The target is a bacterial cupin domain-containing protein, or possibly one domain of it.

Target sequence: MKPEIRTEMRGGKGNVELLHILGEDGLNQRGRLFAEITLEPGCSIGYHEHHGESEIFYILQGQGMVSDNGTPVSVKAGDCAICQDGQGHSIENTGNEMLRFMALIIFAGN

Starting minibinder: DDDDDDDDSSMSEEERRALRALRALARKARRARNRDNRENIKEFIRILLKNFPAVRRVVSRFADDDGVAFLLALIREEE

Co-folded model of the target and the binder:
């Protein structure tokens, strides 16, 4: 299975590697995404907002910086970052090793 | 080995990835040293189980896997 690569995702820096854990059938119209994401040092997903959904990052490896609705928050392995419906966020690899995390987008109202 | 049912080949690519993800979560749960990290993992797993039949099926099918068993026990400890 080849991972998906997005470049300058959401206006961020460099490549974002997505390995989708569930496909459309597995997501069962309950979520938009469940994937393992890898960012190389200096790479990021740019700031964006969620509407009708929330997103959860669970950090597996490495360290980085999340903009939590505009407030910078450091994250490392074991940390969880939640972007609530109506809020925005970003994530950047500020370390020297791979930043790897699970991303989960769940639709509001179930 | 003698020929068996073709059920051994029925594990989908999606099921393999989900099992791998659960094992990764279990490794983090075993290393969690503070209550916040432990609660983060519990909540993440509960959300997965609540929303995705595909995850529930993998958990049921691989309940004897060391990682899966650990996560199930972790969720039940709050009782």
């Amino acid at each position: 299975m080849k991972p998906e690569i997005r470049t300058e995702m959401r206006g961020g820096k460099g490549n974002v590697e997505l390995l989708h854990i569930l496909g459309e059938d597995g997501l069962n119209q309950r979520g938009r995404l469940f994937a393992e994401i890898t960012l190389e040092p200096g790479c990021s997903i740019g700031y964006h907002e969620h509407h009708g959904e929330s997103e959860i990052f669970y950090i597996l490896q490495g360290q980085g910086m999340v903009s939590d609705n505009g407030t910078p928050v450091s994250v490392k392995a074991g940390d969880c970052a939640i972007c609530q419906d109506g809020q925005g966020h970003s994530i950047e690899n500020t370390g020297n090793e791979m930043l790897r995390f699970m991303a989960l987008i769940i639709f509001a109202g179930n | 080995d003698d020929d068996d049912d073709d059920d051994d080949s029925s594990m989908s690519e999606e099921e393999r990835r989900a099992l791998r993800a659960l094992r990764a979560l279990a490794r983090k749960a075993r290393r969690a040293r503070n209550r916040d990290n432990r609660e983060n993992i519990k909540e993440f797993i509960r959300i997965l189980l609540k929303n995705f039949p595909a995850v529930r099926r993998v958990v049921s099918r691989f309940a004897d896997d060391d990682g899966v068993a650990f996560l199930l026990a972790l969720i039940r400890e709050e009782e």

Every structure and binding outcome here is computed, and nothing has been measured.

## Variant 1

Relative to the starting design, our incumbent, Phe52Trp makes a far poorer predicted binder. Phe52 sits in a binder loop against the target's Leu22, Leu27, Arg30, Gly31, Leu104 and Ile106. With tryptophan, no reliable complex emerges, perhaps because the double ring is too bulky for this site.

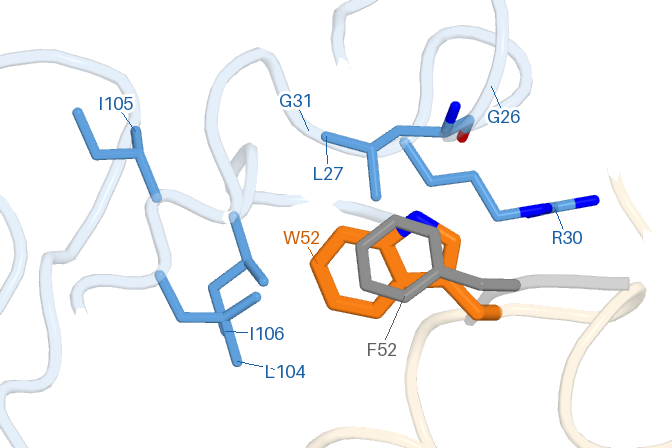
Phe52Trp near target Leu27, Arg30 and Ile106, with the old side chain gray, the new one orange and target residues blue. The close-ups each come from a single predicted structure, whose polar contacts are dashed; some don't hold up in repeat predictions, and the text doesn't count them.

## Variant 2

For Leu25Asn, Asn37Tyr, Asn51Asp and Phe52Val, predicted affinity declines steeply. Binder Leu25, in helix 2, normally meets target Tyr58 and Met102, while Asn51, in helix 3, meets target Ile106. Putting polar or charged groups against these greasy partners could be costly, but without a dependable model we cannot single out a replacement.

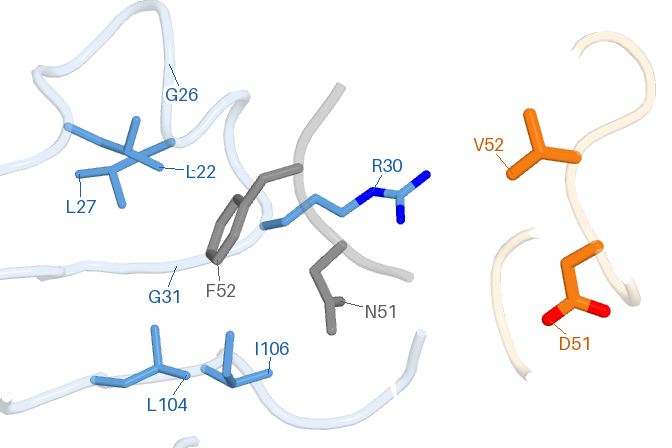
Phe52Val and Asn51Asp laid onto the earlier design's pose, near target Leu27 and Ile106.

## Variant 3

Glu14Asp, Arg17Met, Ala24Gln and Phe44Trp are likely a wash. Binder Phe44, in helix 3, lies on the target's strands at Phe34, Ile56, Tyr58, Met102 and Leu104. Tryptophan keeps these partners and adds Phe57 and Ala103. Binder Gln24 gains a hydrogen bond to target Glu36, while Met17 loses arginine's bond to the target's His20 backbone. Gains and losses may cancel.

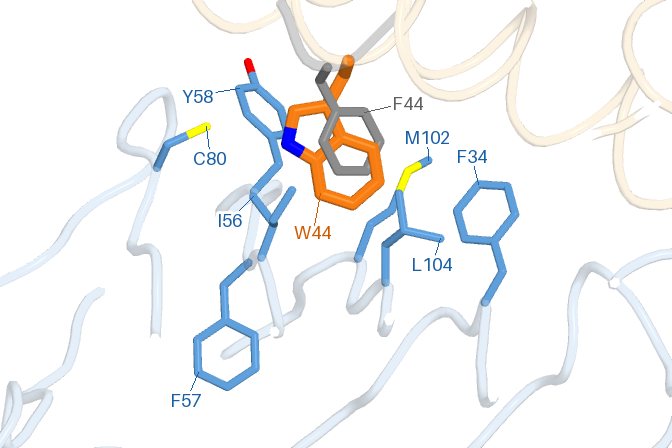
Phe44Trp among target Phe34, Ile56, Tyr58 and Leu104.

## Variant 4

So, Glu14Ile, Leu25Phe, Asn40Asp and Phe44Ala versus the incumbent: the variant is predicted to bind far more weakly. No convincing complex forms. Alanine strips the binder of its ring at 44, a plausible cause. But binder Asn40, which hydrogen-bonds to the target's Gly78 backbone, also becomes an acid, and aspartate cannot donate such a bond.

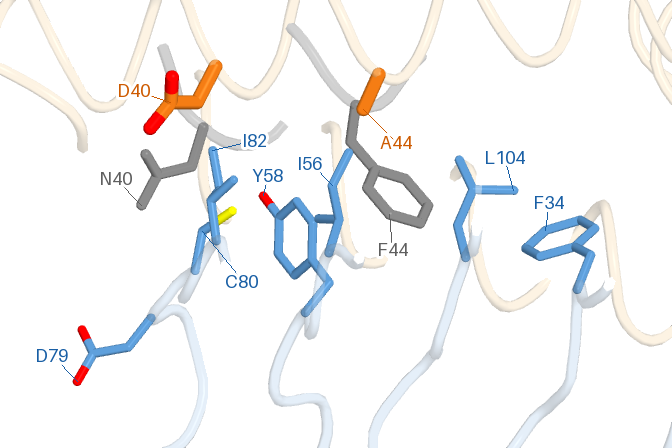
Phe44Ala and Asn40Asp near target Ile56, Tyr58 and Cys80.

## Variant 5

Glu13Met, Glu14Arg, Ala24Leu and Phe52Tyr are probably indistinguishable from the incumbent. Binder Tyr52 keeps most of phenylalanine's neighbors and hydrogen-bonds to the target backbone at Leu33 and Ile105. Binder Leu24 reaches target Leu60 and Met102. Against that, Arg14 gives up glutamate's hold on target Leu22 and Gly23, which may offset those additions.

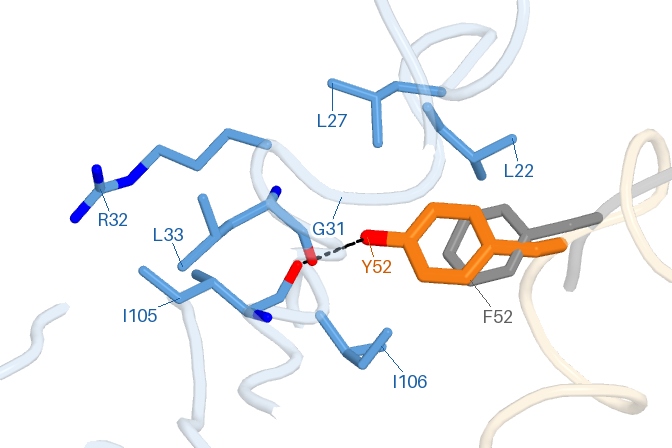
Phe52Tyr beside target Leu27, Leu33 and Ile105.

## Variant 6

Relative to the incumbent, Glu14Asp alone gives an equivalent predicted binder. In binder helix 2, the shorter acid still touches target Leu22 and bonds to the Gly23 backbone, and it adds a bond to Gly26. An extra hydrogen bond may earn little where water competes for the same partners.

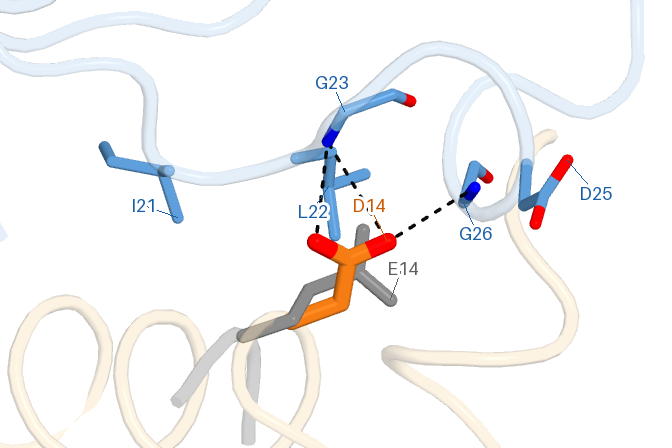
Glu14Asp near target Leu22, Gly23 and Gly26.

## Variant 7

Glu14Trp, Ile41Gly, Phe44Ile and Asn51Phe bring a large decline in predicted affinity, with no trustworthy placement on the target. Binder Ile41 and Phe44 both cover target Tyr58. Glycine removes one side chain and may loosen helix 3, and isoleucine lacks the ring's breadth, though neither effect is isolated.

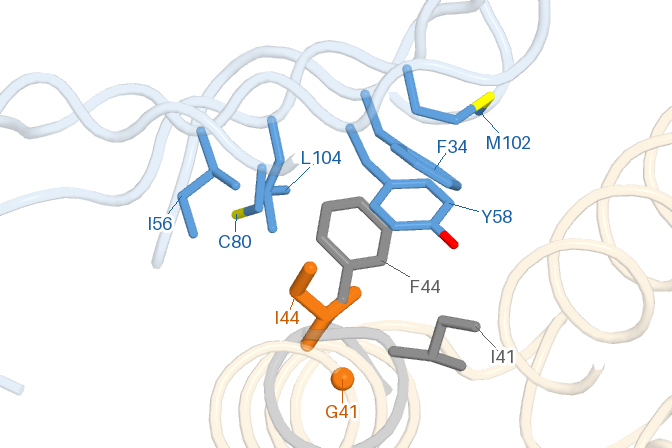
Phe44Ile and Ile41Gly near target Phe34, Ile56 and Tyr58.

## Variant 8

Arg17Tyr, Asn40Tyr, Phe44Gly and Lys50Gln are likely a major setback. The model cannot settle on a complex. The binder loses the side chains at 17 and 40 that go with its bonds to the target's His20 and Gly78 backbones, along with the ring at 44. That ring is becoming a recurring suspect.

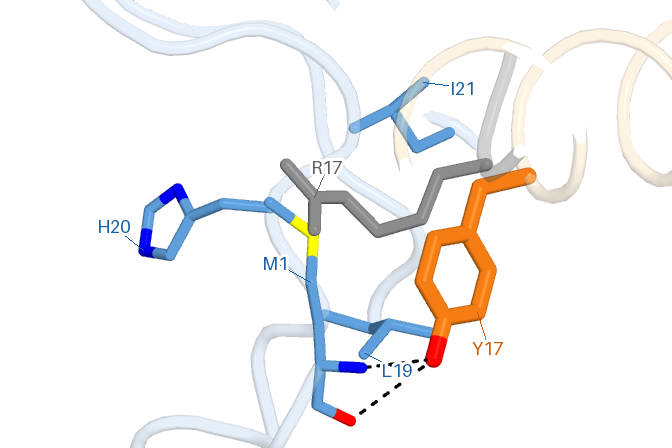
Arg17Tyr near target Leu19, His20 and Ile21.

## Variant 9

So, Glu14Tyr versus the incumbent: they are predicted to bind about the same. The binder's new ring spreads over target Met1 and the stretch from His20 to Gly23, but the hydrogen bond to Gly23 disappears. Position 14 appears to accept quite different chemistry without rewarding it.

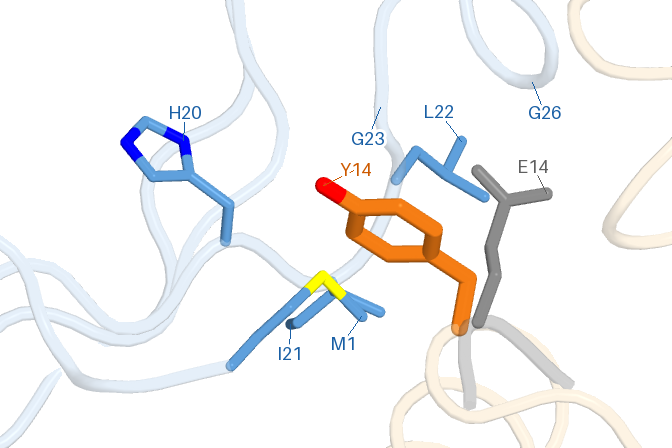
Glu14Tyr beside target Met1, His20, Ile21 and Leu22.

## Variant 10

Phe52Leu is probably tighter than the incumbent. Leucine itself touches less, keeping target Leu27 and Ile106. Its binder neighbors adjust, however: Pro53 moves from target Asn28 to Arg30, and Ala54 meets target Leu22 and Gly26. A smaller hydrophobic side chain may let the loop and helix 4 seat more comfortably. We carry Leu52 forward in the new incumbent.

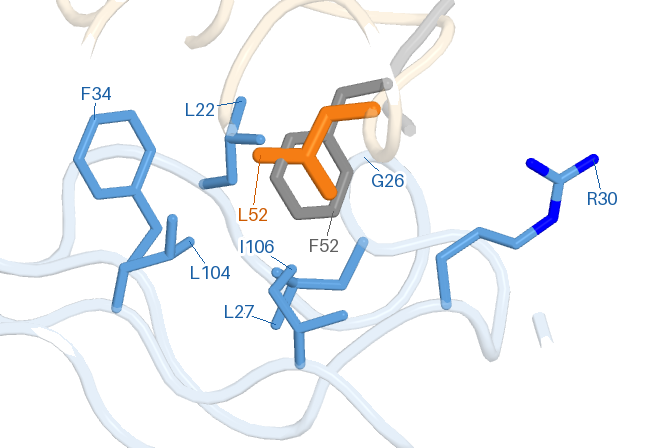
Phe52Leu near target Leu22, Leu27 and Ile106.

## Variant 11

Relative to this incumbent, Arg17Asn makes an equivalent predicted binder. In binder helix 2, asparagine still touches target Met1 and Ile21 but loses arginine's hydrogen bonds to the His20 and Ile21 backbones. Those bonds seem dispensable.

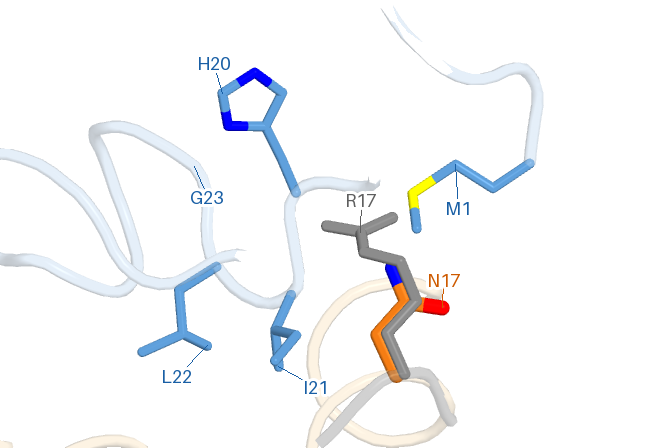
Arg17Asn near target Met1, His20 and Ile21.

## Variant 12

With Glu43Arg, predicted affinity shows no real departure from the incumbent. Both side chains, projecting from binder helix 3, only graze target Ile82. Reversing a charge presumably offers little to a hydrocarbon neighbor.

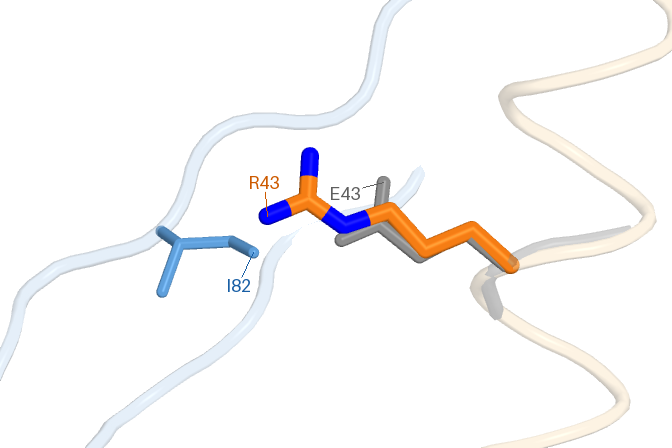
Glu43Arg beside target Ile82.

## Variant 13

Glu14Ile, Arg20Val, Asn40His and Phe44Ser are likely a severe setback, and no credible binding arrangement is found. Serine would leave a small polar group facing the target's hydrophobic strands. Binder Asn40, beside target Gly78 and Cys80, changes too, so the blame remains shared.

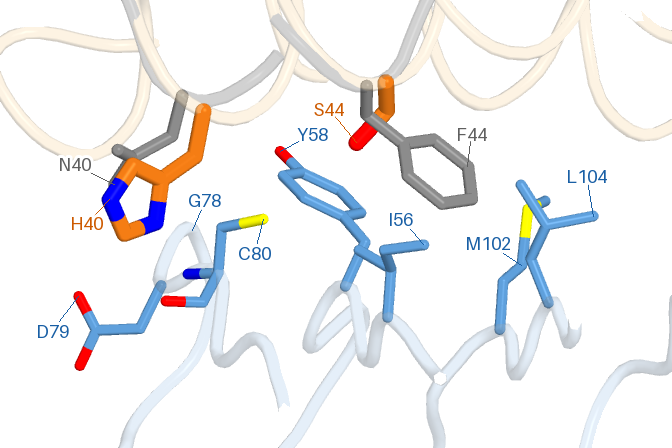
Asn40His and Phe44Ser laid onto the earlier design's pose, near target Tyr58, Gly78 and Cys80.

## Variant 14

So, Ala21Leu, Ile41His, Glu43Asn and Val55Ala versus the incumbent: the variant is expected to bind much more weakly. Binder Ala21 rests against target Ile21, where leucine may not fit, and histidine puts a polar ring where Ile41 met target Tyr58. With the complex unresolved, both explanations are conjecture.

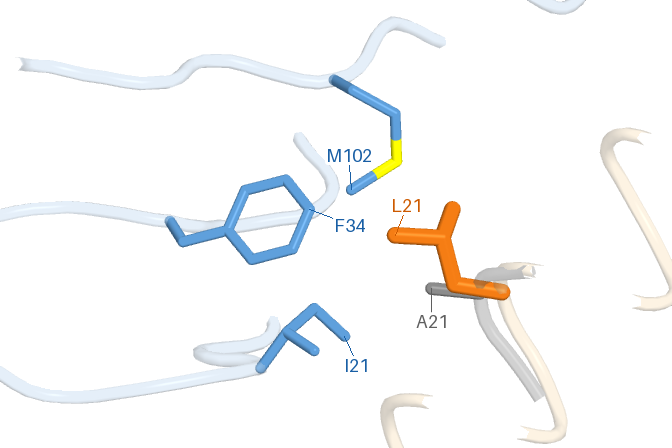
Ala21Leu near target Ile21, Phe34 and Met102.

## Variant 15

Ala18Tyr, Arg20Met, Asn37Asp and Phe44Trp are probably far looser than the incumbent, with no reliable docking. Tryptophan at 44 was tolerated in variant 3, so its size alone is a poor explanation. The other replaced residues only brush the target. Tyr18 might crowd target Ile21, or Asp37 might repel target Asp79, but the contacts cannot decide.

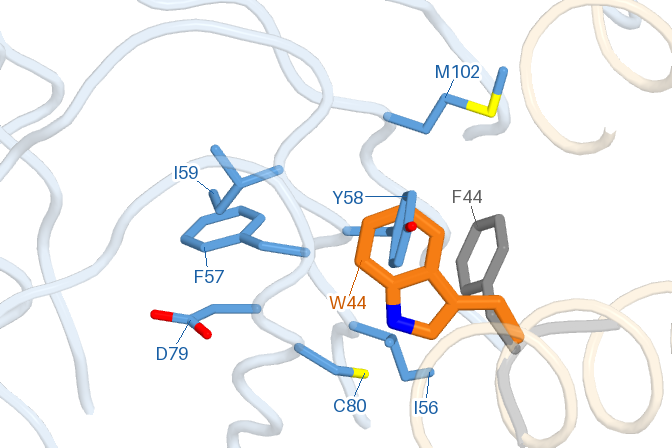
Phe44Trp laid onto the earlier design's pose, near target Ile56, Tyr58 and Met102.

## Variant 16

Relative to the incumbent, Val55Asp makes a far poorer predicted binder. Valine, in binder helix 4, only skims target Leu22 and Phe34, yet this single replacement leaves no well-defined complex. A charge may be expensive to bury beside those hydrophobic residues, or it may disturb the binder's own fold.

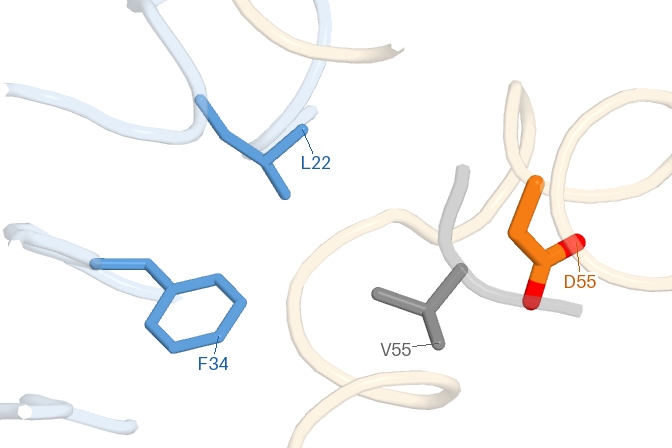
Val55Asp laid onto the earlier design's pose, near target Leu22 and Phe34.

## Variant 17

For Ala18Val, Glu43Phe, Lys50Asp and Phe70Arg, predicted affinity improves over the incumbent. Binder Ala18 hardly reached target Ile21, whereas valine nestles against Ile21 and Leu22. Binder Glu43 grazed target Ile82, whereas phenylalanine lies against Ile82 and Ile56. Positions 50 and 70 make no lasting contact with the target. Wider hydrophobic coverage is a reasonable explanation, though no replacement is tested alone. All four go into the new incumbent.

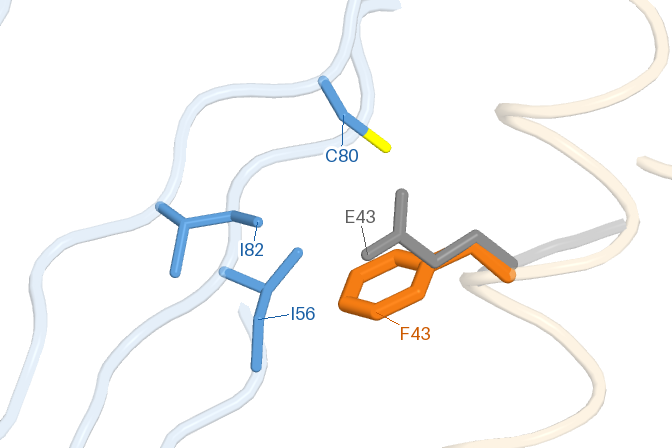
Glu43Phe near target Ile56, Cys80 and Ile82.

## Variant 18

Asp6Val, Glu13Pro, Asp50Glu and Ala73Arg are likely a wash. None of these binder positions holds a steady contact with the target before or after, which probably explains the indifference.

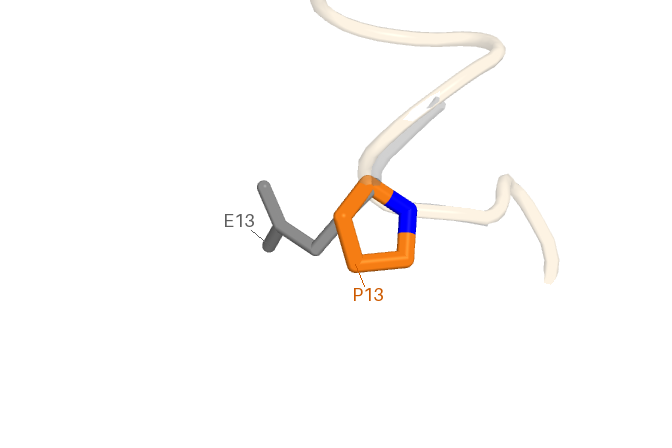
Glu13Pro, with no target residue close enough to draw.

## Variant 19

So, Ala54Thr versus the incumbent: predicted binding is about the same. In binder helix 4, threonine keeps alanine's contact with target Leu22 and hydrogen-bonds to the Gly26 backbone. Meanwhile binder Phe43 loses touch with target Ile56, perhaps an even trade. Alanine stays.

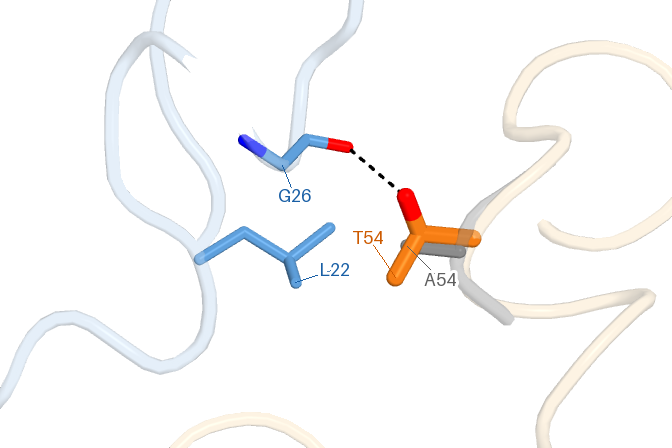
Ala54Thr beside target Leu22 and Gly26.

## What this target wants

The best design is variant 17, carrying Ala18Val, Glu43Phe, Lys50Asp, Phe52Leu and Phe70Arg. It is predicted to bind far better than the start, and its interface is modelled with confidence.

Final sequence: DDDDDDDDSSMSEEERRVLRALRALARKARRARNRDNRENIKFFIRILLDNLPAVRRVVSRFADDDGVARLLALIREEE

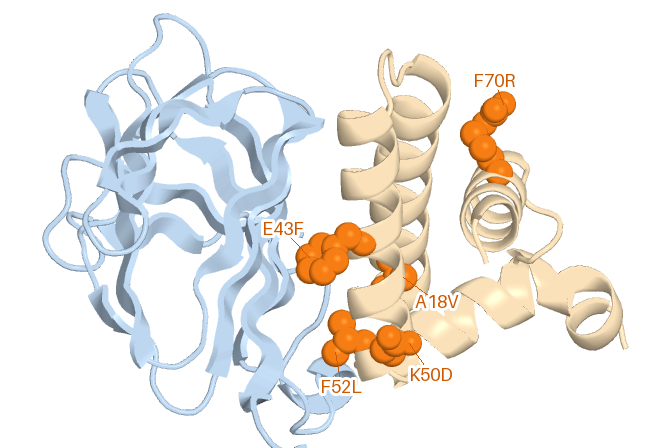
The final complex, with the target pale blue, the binder pale orange and side chains that differ from the start as orange spheres.

The predictions favor hydrophobic coverage of the target's Phe34, Ile56, Tyr58, Met102 and Leu104. Binder Phe44 is central, supported by Leu25, Ile41, Ile47 and Leu48. Keep a ring at 44, since every variant with a nonaromatic residue there fares badly, although always alongside other replacements. Binder Lys28 and Asn40 add hydrogen bonds to the target backbone at Leu60 and Gly78, but their separate worth is untested.

At binder position 52, facing target Leu27 and Ile106, the predictions favor leucine, the one gain traceable to a single replacement. Valine at 18 and phenylalanine at 43 are favored as part of a group, extending coverage around target Leu22 and Ile82. Binder positions 14 and 17 tolerate several side chains, and extra backbone hydrogen bonds at 14 or 54 bring no predicted gain.

The clearest things to avoid in the binder are tryptophan at 52 and aspartate at 55. Beyond those, the predictions argue against small or polar side chains over the target's hydrophobic strands.